User: An asparagine flanked by two phenylalanines marks this site on a host attachment protein from Bacteroidota.

The target is: MKTTKKLGIWMDHSMAHLMEFTSKHFEIETIESKLNNQEKNTNSAKSENSNFSKEKKQLFDYYKKIGEAIKNYKRVILFGPTDAKIELFNFLSEDTRFLKIKFEIKDTDKMTENQQHSFVKEYFSRA

The starting nanobody is: DVQLVESGGGLVQPGGSLRLSCAASGFTFNDYNMGWFRQAPGKEREFIGSIVRGTDNTFYAVSEKGRFTISRDNSKNTLYLQMNSLRPEDTAVYYCAAMRWRGYIITEYWGQGTLVTVSS

The predicted pose of the binder on its target:
Amino acid sequence: MKTTKKLGIWMDHSMAHLMEFTSKHFEIETIESKLNNQEKNTNSAKSENSNFSKEKKQLFDYYKKIGEAIKNYKRVILFGPTDAKIELFNFLSEDTRFLKIKFEIKDTDKMTENQQHSFVKEYFSRA
Amino acid sequence: DVQLVESGGGLVQPGGSLRLSCAASGFTFNDYNMGWFRQAPGKEREFIGSIVRGTDNTFYAVSEKGRFTISRDNSKNTLYLQMNSLRPEDTAVYYCAAMRWRGYIITEYWGQGTLVTVSS
Repeated sequence: MKTTKKLGIWMDHSMAHLMEFTSKHFEIETIESKLNNQEKNTNSAKSENSNFSKEKKQLFDYYKKIGEAIKNYKRVILFGPTDAKIELFNFLSEDTRFLKIKFEIKDTDKMTENQQHSFVKEYFSRA
Repeated sequence: DVQLVESGGGLVQPGGSLRLSCAASGFTFNDYNMGWFRQAPGKEREFIGSIVRGTDNTFYAVSEKGRFTISRDNSKNTLYLQMNSLRPEDTAVYYCAAMRWRGYIITEYWGQGTLVTVSS
């Protein structure tokens, strides 16, 4: 049987680690939200409203970039410590290209990279 | 007015089953992703699962081995959560939510919650 494309994503609102699971090794891609790069050097109320709109657009762009990176996978496990993974799922559900991807979600505490890799390996070895 | 009203909560013994309902009004039910969440005292809100708008595709949190099933009845504008093999740690307030992205704007509606207590 041909290998099914499987992906684990550990993520929060700042970054996503995309870990492609294969029979031999992980291939890893990191996608960062531009929220981490935004400078907070304005002190006006008008700048605060502008920052809120910019933050929303940056989250949208972050989720869109993740979607483009994962569109050809068949199974995706989203995990991590924040609601970002739920927001991403809801975002992707608006696009018909993602209808055939089987998503699952796991709330987790903070994880080291080794813990993330172990989680993905165990998840796809049993599921 | 948009309303999400959960019902079906109550006291149940460990090992028991319970079906929660979420009656929706004030919006086009099938145009939103519908989902279930829960929050135990002193803990963060936990995602249970959802149904994708316009489809029967369900997505679940990886939880204790398939004990929970989400379904809906579009003719009744009602979302369901079937909970089996209940345990004391399932004690929480259970919330229904409707969510949709349009561009970079997310719309969220939340119910008031229904309490489920699992106790001997």

How are its mutants judged?

Expert: Each is compared with the parent, the best design so far. The structures are predicted, and the binding verdicts are computed from them, not measured. Numbering is sequential along each chain, without an antibody scheme.

User: Would W101K with G103D, both in the binder's CDR3 loop, disrupt binding?

Expert: Yes, predicted binding is severely disrupted. W101 lies against target F60, Y63, N90 and F91 and hydrogen-bonds to the E87 backbone, while G103 grazes target F60. The mutant has no reliable pose. Charges probably suit this aromatic patch poorly, but neither mutation can be blamed alone.

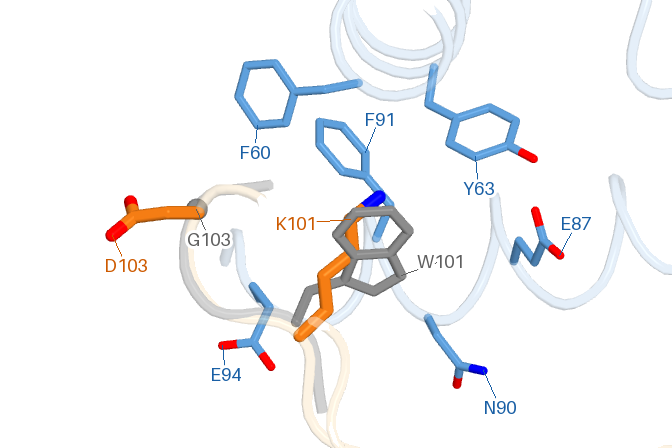
W101K and G103D near target F60, Y63, N90 and F91, with old side chains gray, new ones orange and target residues blue. Dashes in these pictures mark polar contacts in a single prediction; some don't hold up in repeat predictions, and the text doesn't count them.

User: Is the CDR2 mutant with V52I and T55S expected to keep, gain or lose binding?

Expert: It is likely to keep it. V52 touches target F89 and S93, and the similarly nonpolar isoleucine retains F89. Binder position 55 makes no lasting contact either way. The parent stays.

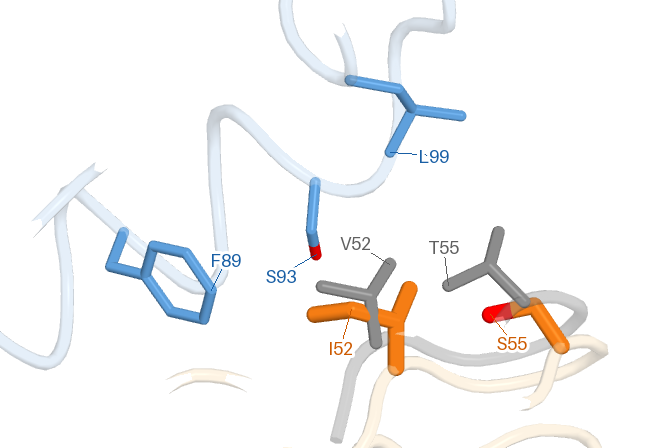
V52I and T55S with target F89, S93 and L99.

User: Is V52H with Y104I a neutral change?

Expert: No, it is predicted to be detrimental. In the parent, V52 meets target F89 and S93, and Y104 in CDR3 rests on target F60. The mutant cannot be placed confidently, so contacts cannot tell whether the polar histidine or the missing tyrosine ring is responsible.

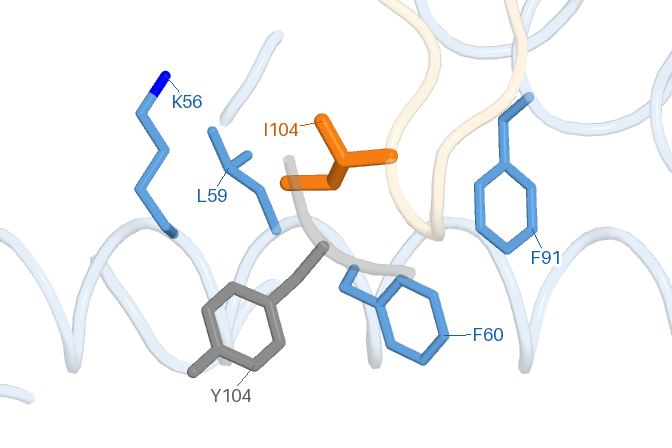
Y104I, laid onto the parent's pose, with target K56, L59, F60 and F91.

User: Would W101F disrupt binding?

Expert: Yes, modelled binding weakens. Phenylalanine sits against target Y63, E87, N90 and F91, but lacks tryptophan's reach to F60 and its hydrogen bond to E87. A smaller ring with no polar group may fit this patch less well.

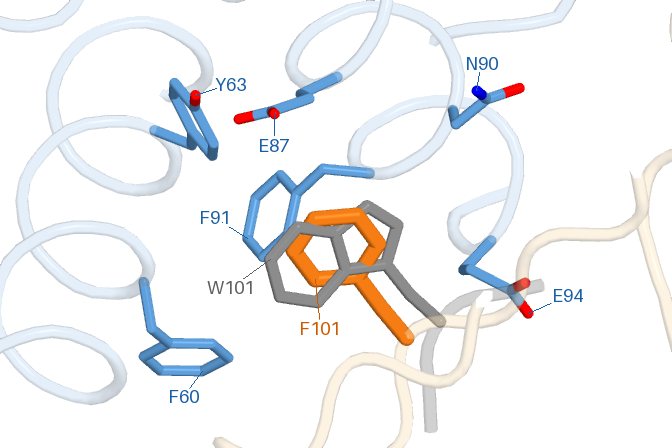
W101F among target F60, Y63, E87, N90 and F91.

User: Should V52I combined with W101F keep, gain or lose binding?

Expert: It is likely to lose binding. I52 preserves valine's contacts with target F89 and S93, while F101 again gives up target F60 and the E87 bond. Since W101F is harmful alone, it is the probable cause.

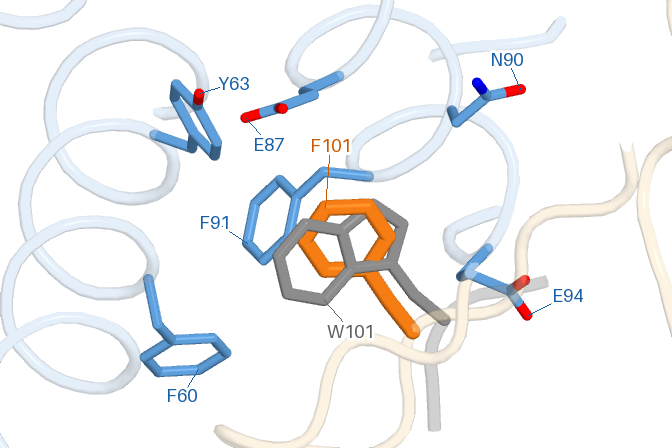
W101F in the double mutant, with target F60, Y63, E87, N90 and F91.

User: Is R100D, in CDR3, neutral for binding?

Expert: No, it is predicted to be very detrimental. R100 forms a salt bridge with target E94, and the mutant has no dependable pose. Aspartate would bring two negative charges together, so repulsion is a plausible cause.

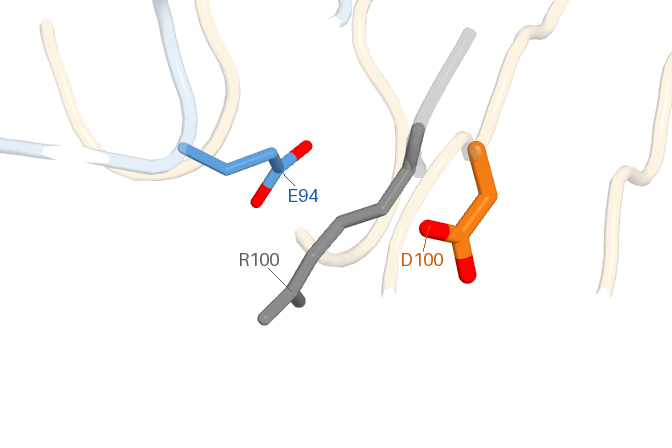
R100D with target E94.

User: Would V52I alone disrupt binding?

Expert: No, predicted binding looks undisturbed. Isoleucine keeps target F89 and here trades S93 for L99. The extra carbon seems tolerated but brings no clear benefit, so valine stays.

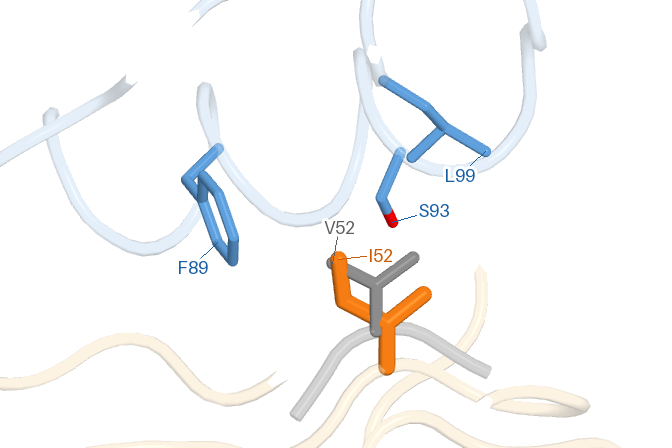
V52I beside target F89, S93 and L99.

User: Is Y104M expected to keep, gain or lose binding?

Expert: It is likely to keep it. Methionine covers target F60, as tyrosine does, and adds K57, so a ring seems optional here. Binder W101 loses its bond to the target E87 backbone with no evident net cost. The parent is unchanged.

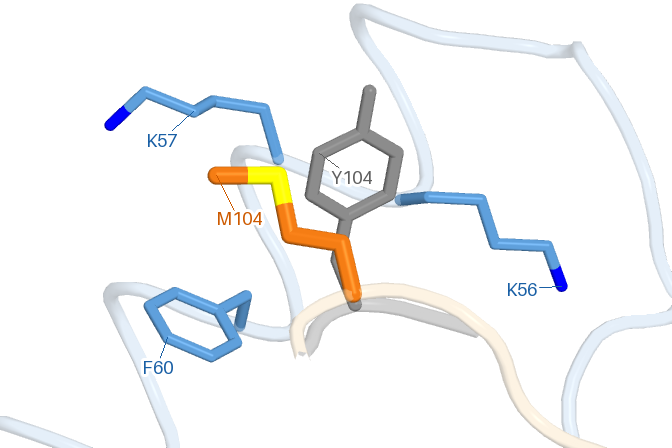
Y104M with target K56, K57 and F60.

User: Is F59W, in CDR2, a neutral change?

Expert: Yes, it is neutral in the predictions. Phenylalanine leans on target F89, and tryptophan reaches F103 as well. The added contact brings no clear gain, and the mutation is not kept.

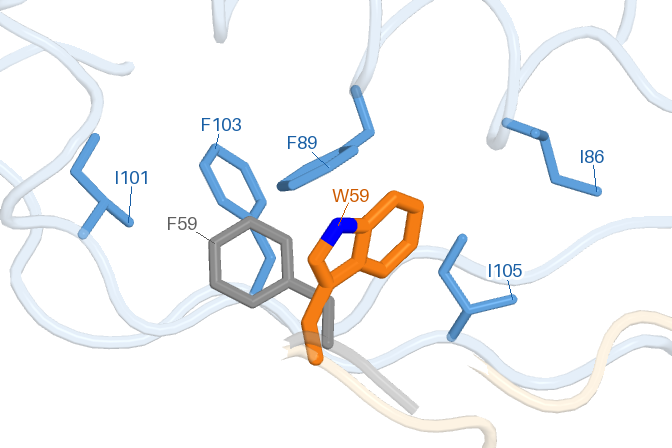
F59W near target F89, F103 and I105.

User: Would N57S, also in CDR2, disrupt binding?

Expert: No, modelled binding looks undisturbed. Asparagine only brushes target L99, and serine has no persistent contact. The bond from binder W101 to target E87 disappears again, suggesting it is dispensable. The parent stays.

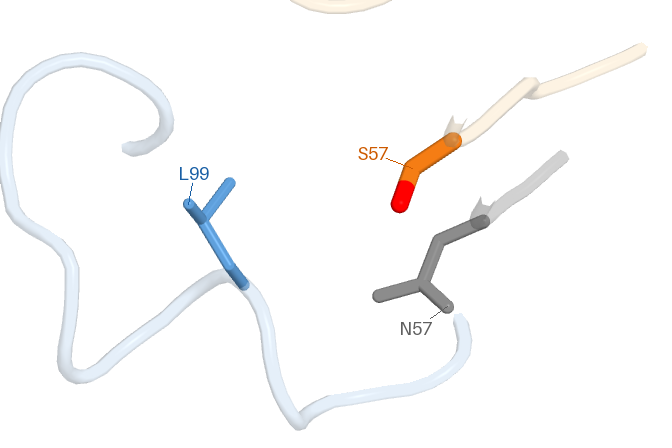
N57S with target L99.

User: Should F59M keep, gain or lose binding?

Expert: It is likely to gain binding, and this mutant becomes the parent. Methionine retains target F89 and extends to F103 and I105 on a target strand. Its flexible chain may fit the hydrophobic surface between helix and strand better than either rigid aromatic side chain.

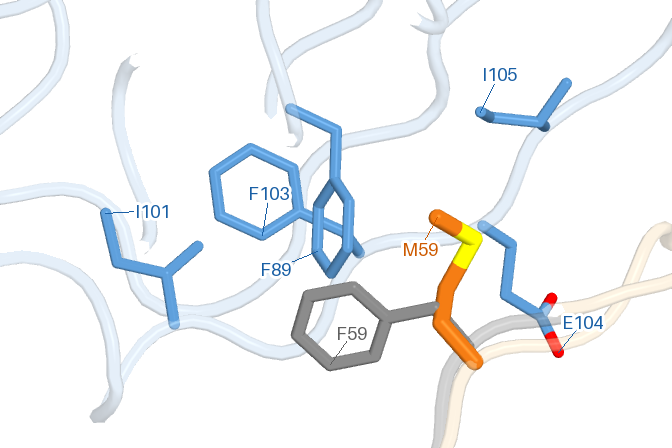
F59M with target F89, F103, E104 and I105.

User: Is R100Y neutral as far as binding goes?

Expert: No, it is predicted to be detrimental. In this parent R100 only skims target E94, and tyrosine finds no stable partner. Contacts explain little, but losing a positive charge near E94 could matter even without a salt bridge.

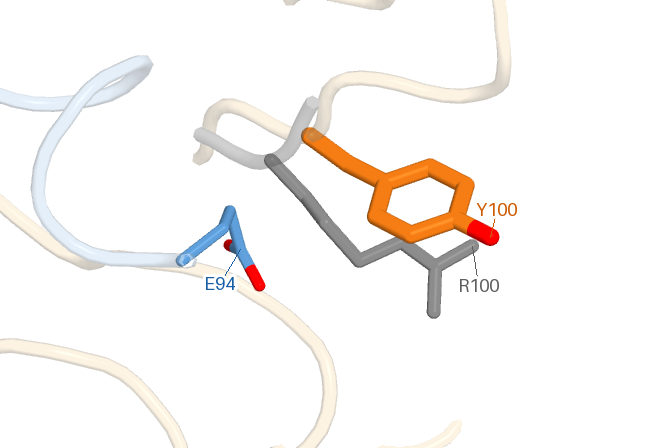
R100Y with target E94.

User: Would D56T with M59F disrupt binding?

Expert: Yes, computed binding falls. Binder position 56, in CDR2, has no consistent contact before or after. Restored F59 touches target F89 and F103 but misses I105, which methionine reaches. The earlier F59M result points to the reversion, though D56T is not tested alone.

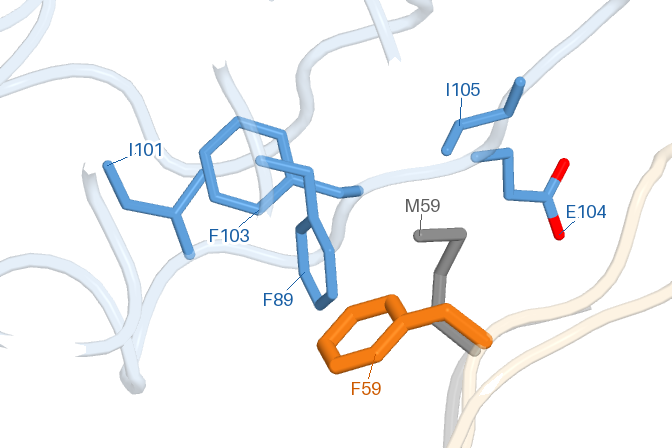
M59F with target F89, F103, E104 and I105.

User: Is R100K expected to keep, gain or lose binding?

Expert: It is likely to keep it. Lysine, like arginine, makes only glancing contact with target E94. Alongside the aspartate and tyrosine results, this suggests that positive charge is what counts here. R100 stays.

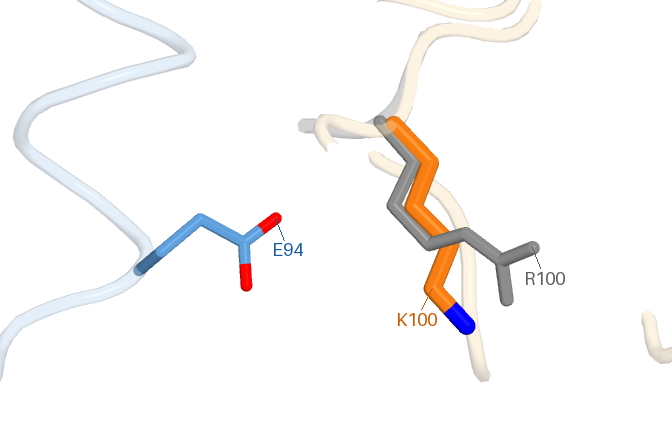
R100K with target E94.

User: Is W101Y with Y104R a neutral change?

Expert: No, it is predicted to be beneficial, and both mutations enter the parent. Y101 keeps target Y63, N90 and F91 but drops L59 and F60. Binder position 104 leaves target K57 and F60 to touch H13 and form a salt bridge with E55.

Elsewhere, binder Y60 gains a backbone hydrogen bond with target I105, and binder I106 meets target D83 and I86. Binder F37, V52 and R53 lose their packing against target I86, S93 and E94, respectively. The gain may reflect this wider resettling, and neither mutation earns the credit alone.

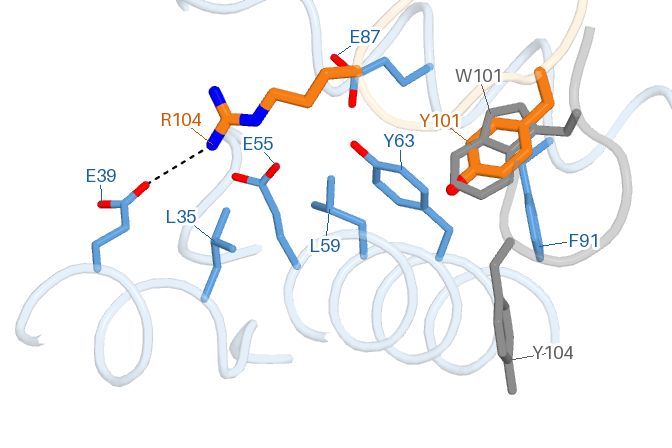
W101Y and Y104R with target E55, L59, Y63, E87 and F91.

User: Would I106Y, in CDR3, disrupt binding?

Expert: No, it enhances predicted binding and is carried forward. Isoleucine contacts target D83, I86 and E87, with a backbone hydrogen bond to N90. Tyrosine lies against E87 and N90 and hydrogen-bonds to N90. A ring bearing a hydroxyl may suit this polar stretch of helix better.

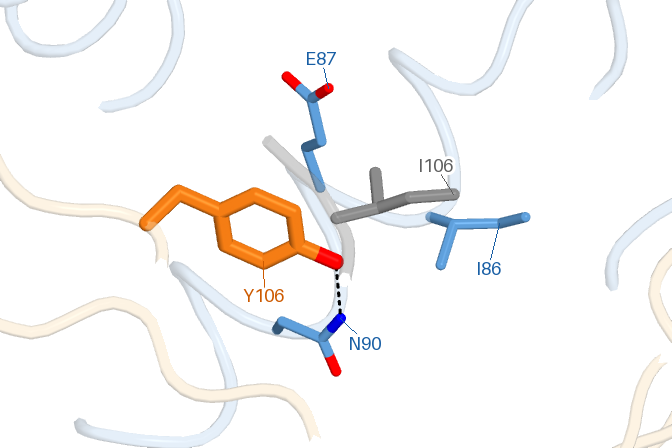
I106Y, with the old binder laid onto the new pose, beside target I86, E87 and N90.

User: Which design ranks best overall?

Expert: The one carrying F59M, W101Y, Y104R and I106Y, which has a confidently modelled interface and far better predicted binding than the start.

Its sequence is: DVQLVESGGGLVQPGGSLRLSCAASGFTFNDYNMGWFRQAPGKEREFIGSIVRGTDNTMYAVSEKGRFTISRDNSKNTLYLQMNSLRPEDTAVYYCAAMRYRGRIYTEYWGQGTLVTVSS

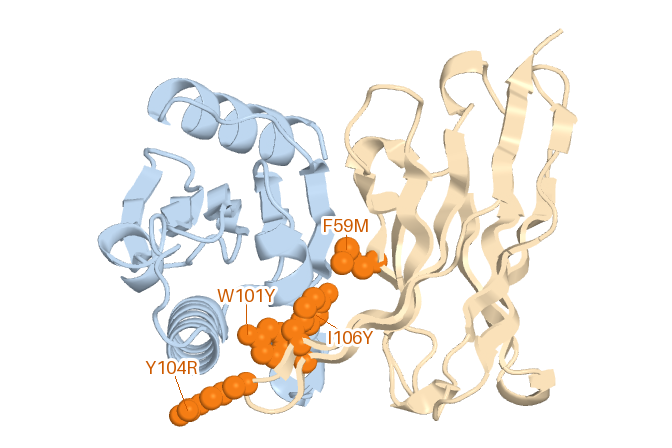
The whole final complex, with the target pale blue, the binder pale orange and side chains that differ from the start as orange spheres.

User: What does this target want from a binder?

Expert: The predictions favor surrounding target N90, the asparagine between two phenylalanines. Binder N33 and Y106 hydrogen-bond to it, while M99 and Y101 press against it. Binder position 101 seems to prefer an aromatic with a polar group: tryptophan, or tyrosine in the company of R104. That arginine's role is uncertain, because in the final model it lacks the E55 salt bridge and lies against target F60 and the like-charged K57.

Around target F89, they favor flexible methionine at binder 59 and valine or isoleucine at 52. The framework contributes too: binder F37 and F47 cover target I86, while binder F47 and V62 make backbone hydrogen bonds along the target strand. Binder R45, K65 and R53 pair with target D83, E104 and E94, respectively, and arginine or lysine is favored at binder 100.

The predictions argue against aspartate or tyrosine at binder 100, phenylalanine at 101, and the pairs W101K with G103D and V52H with Y104I.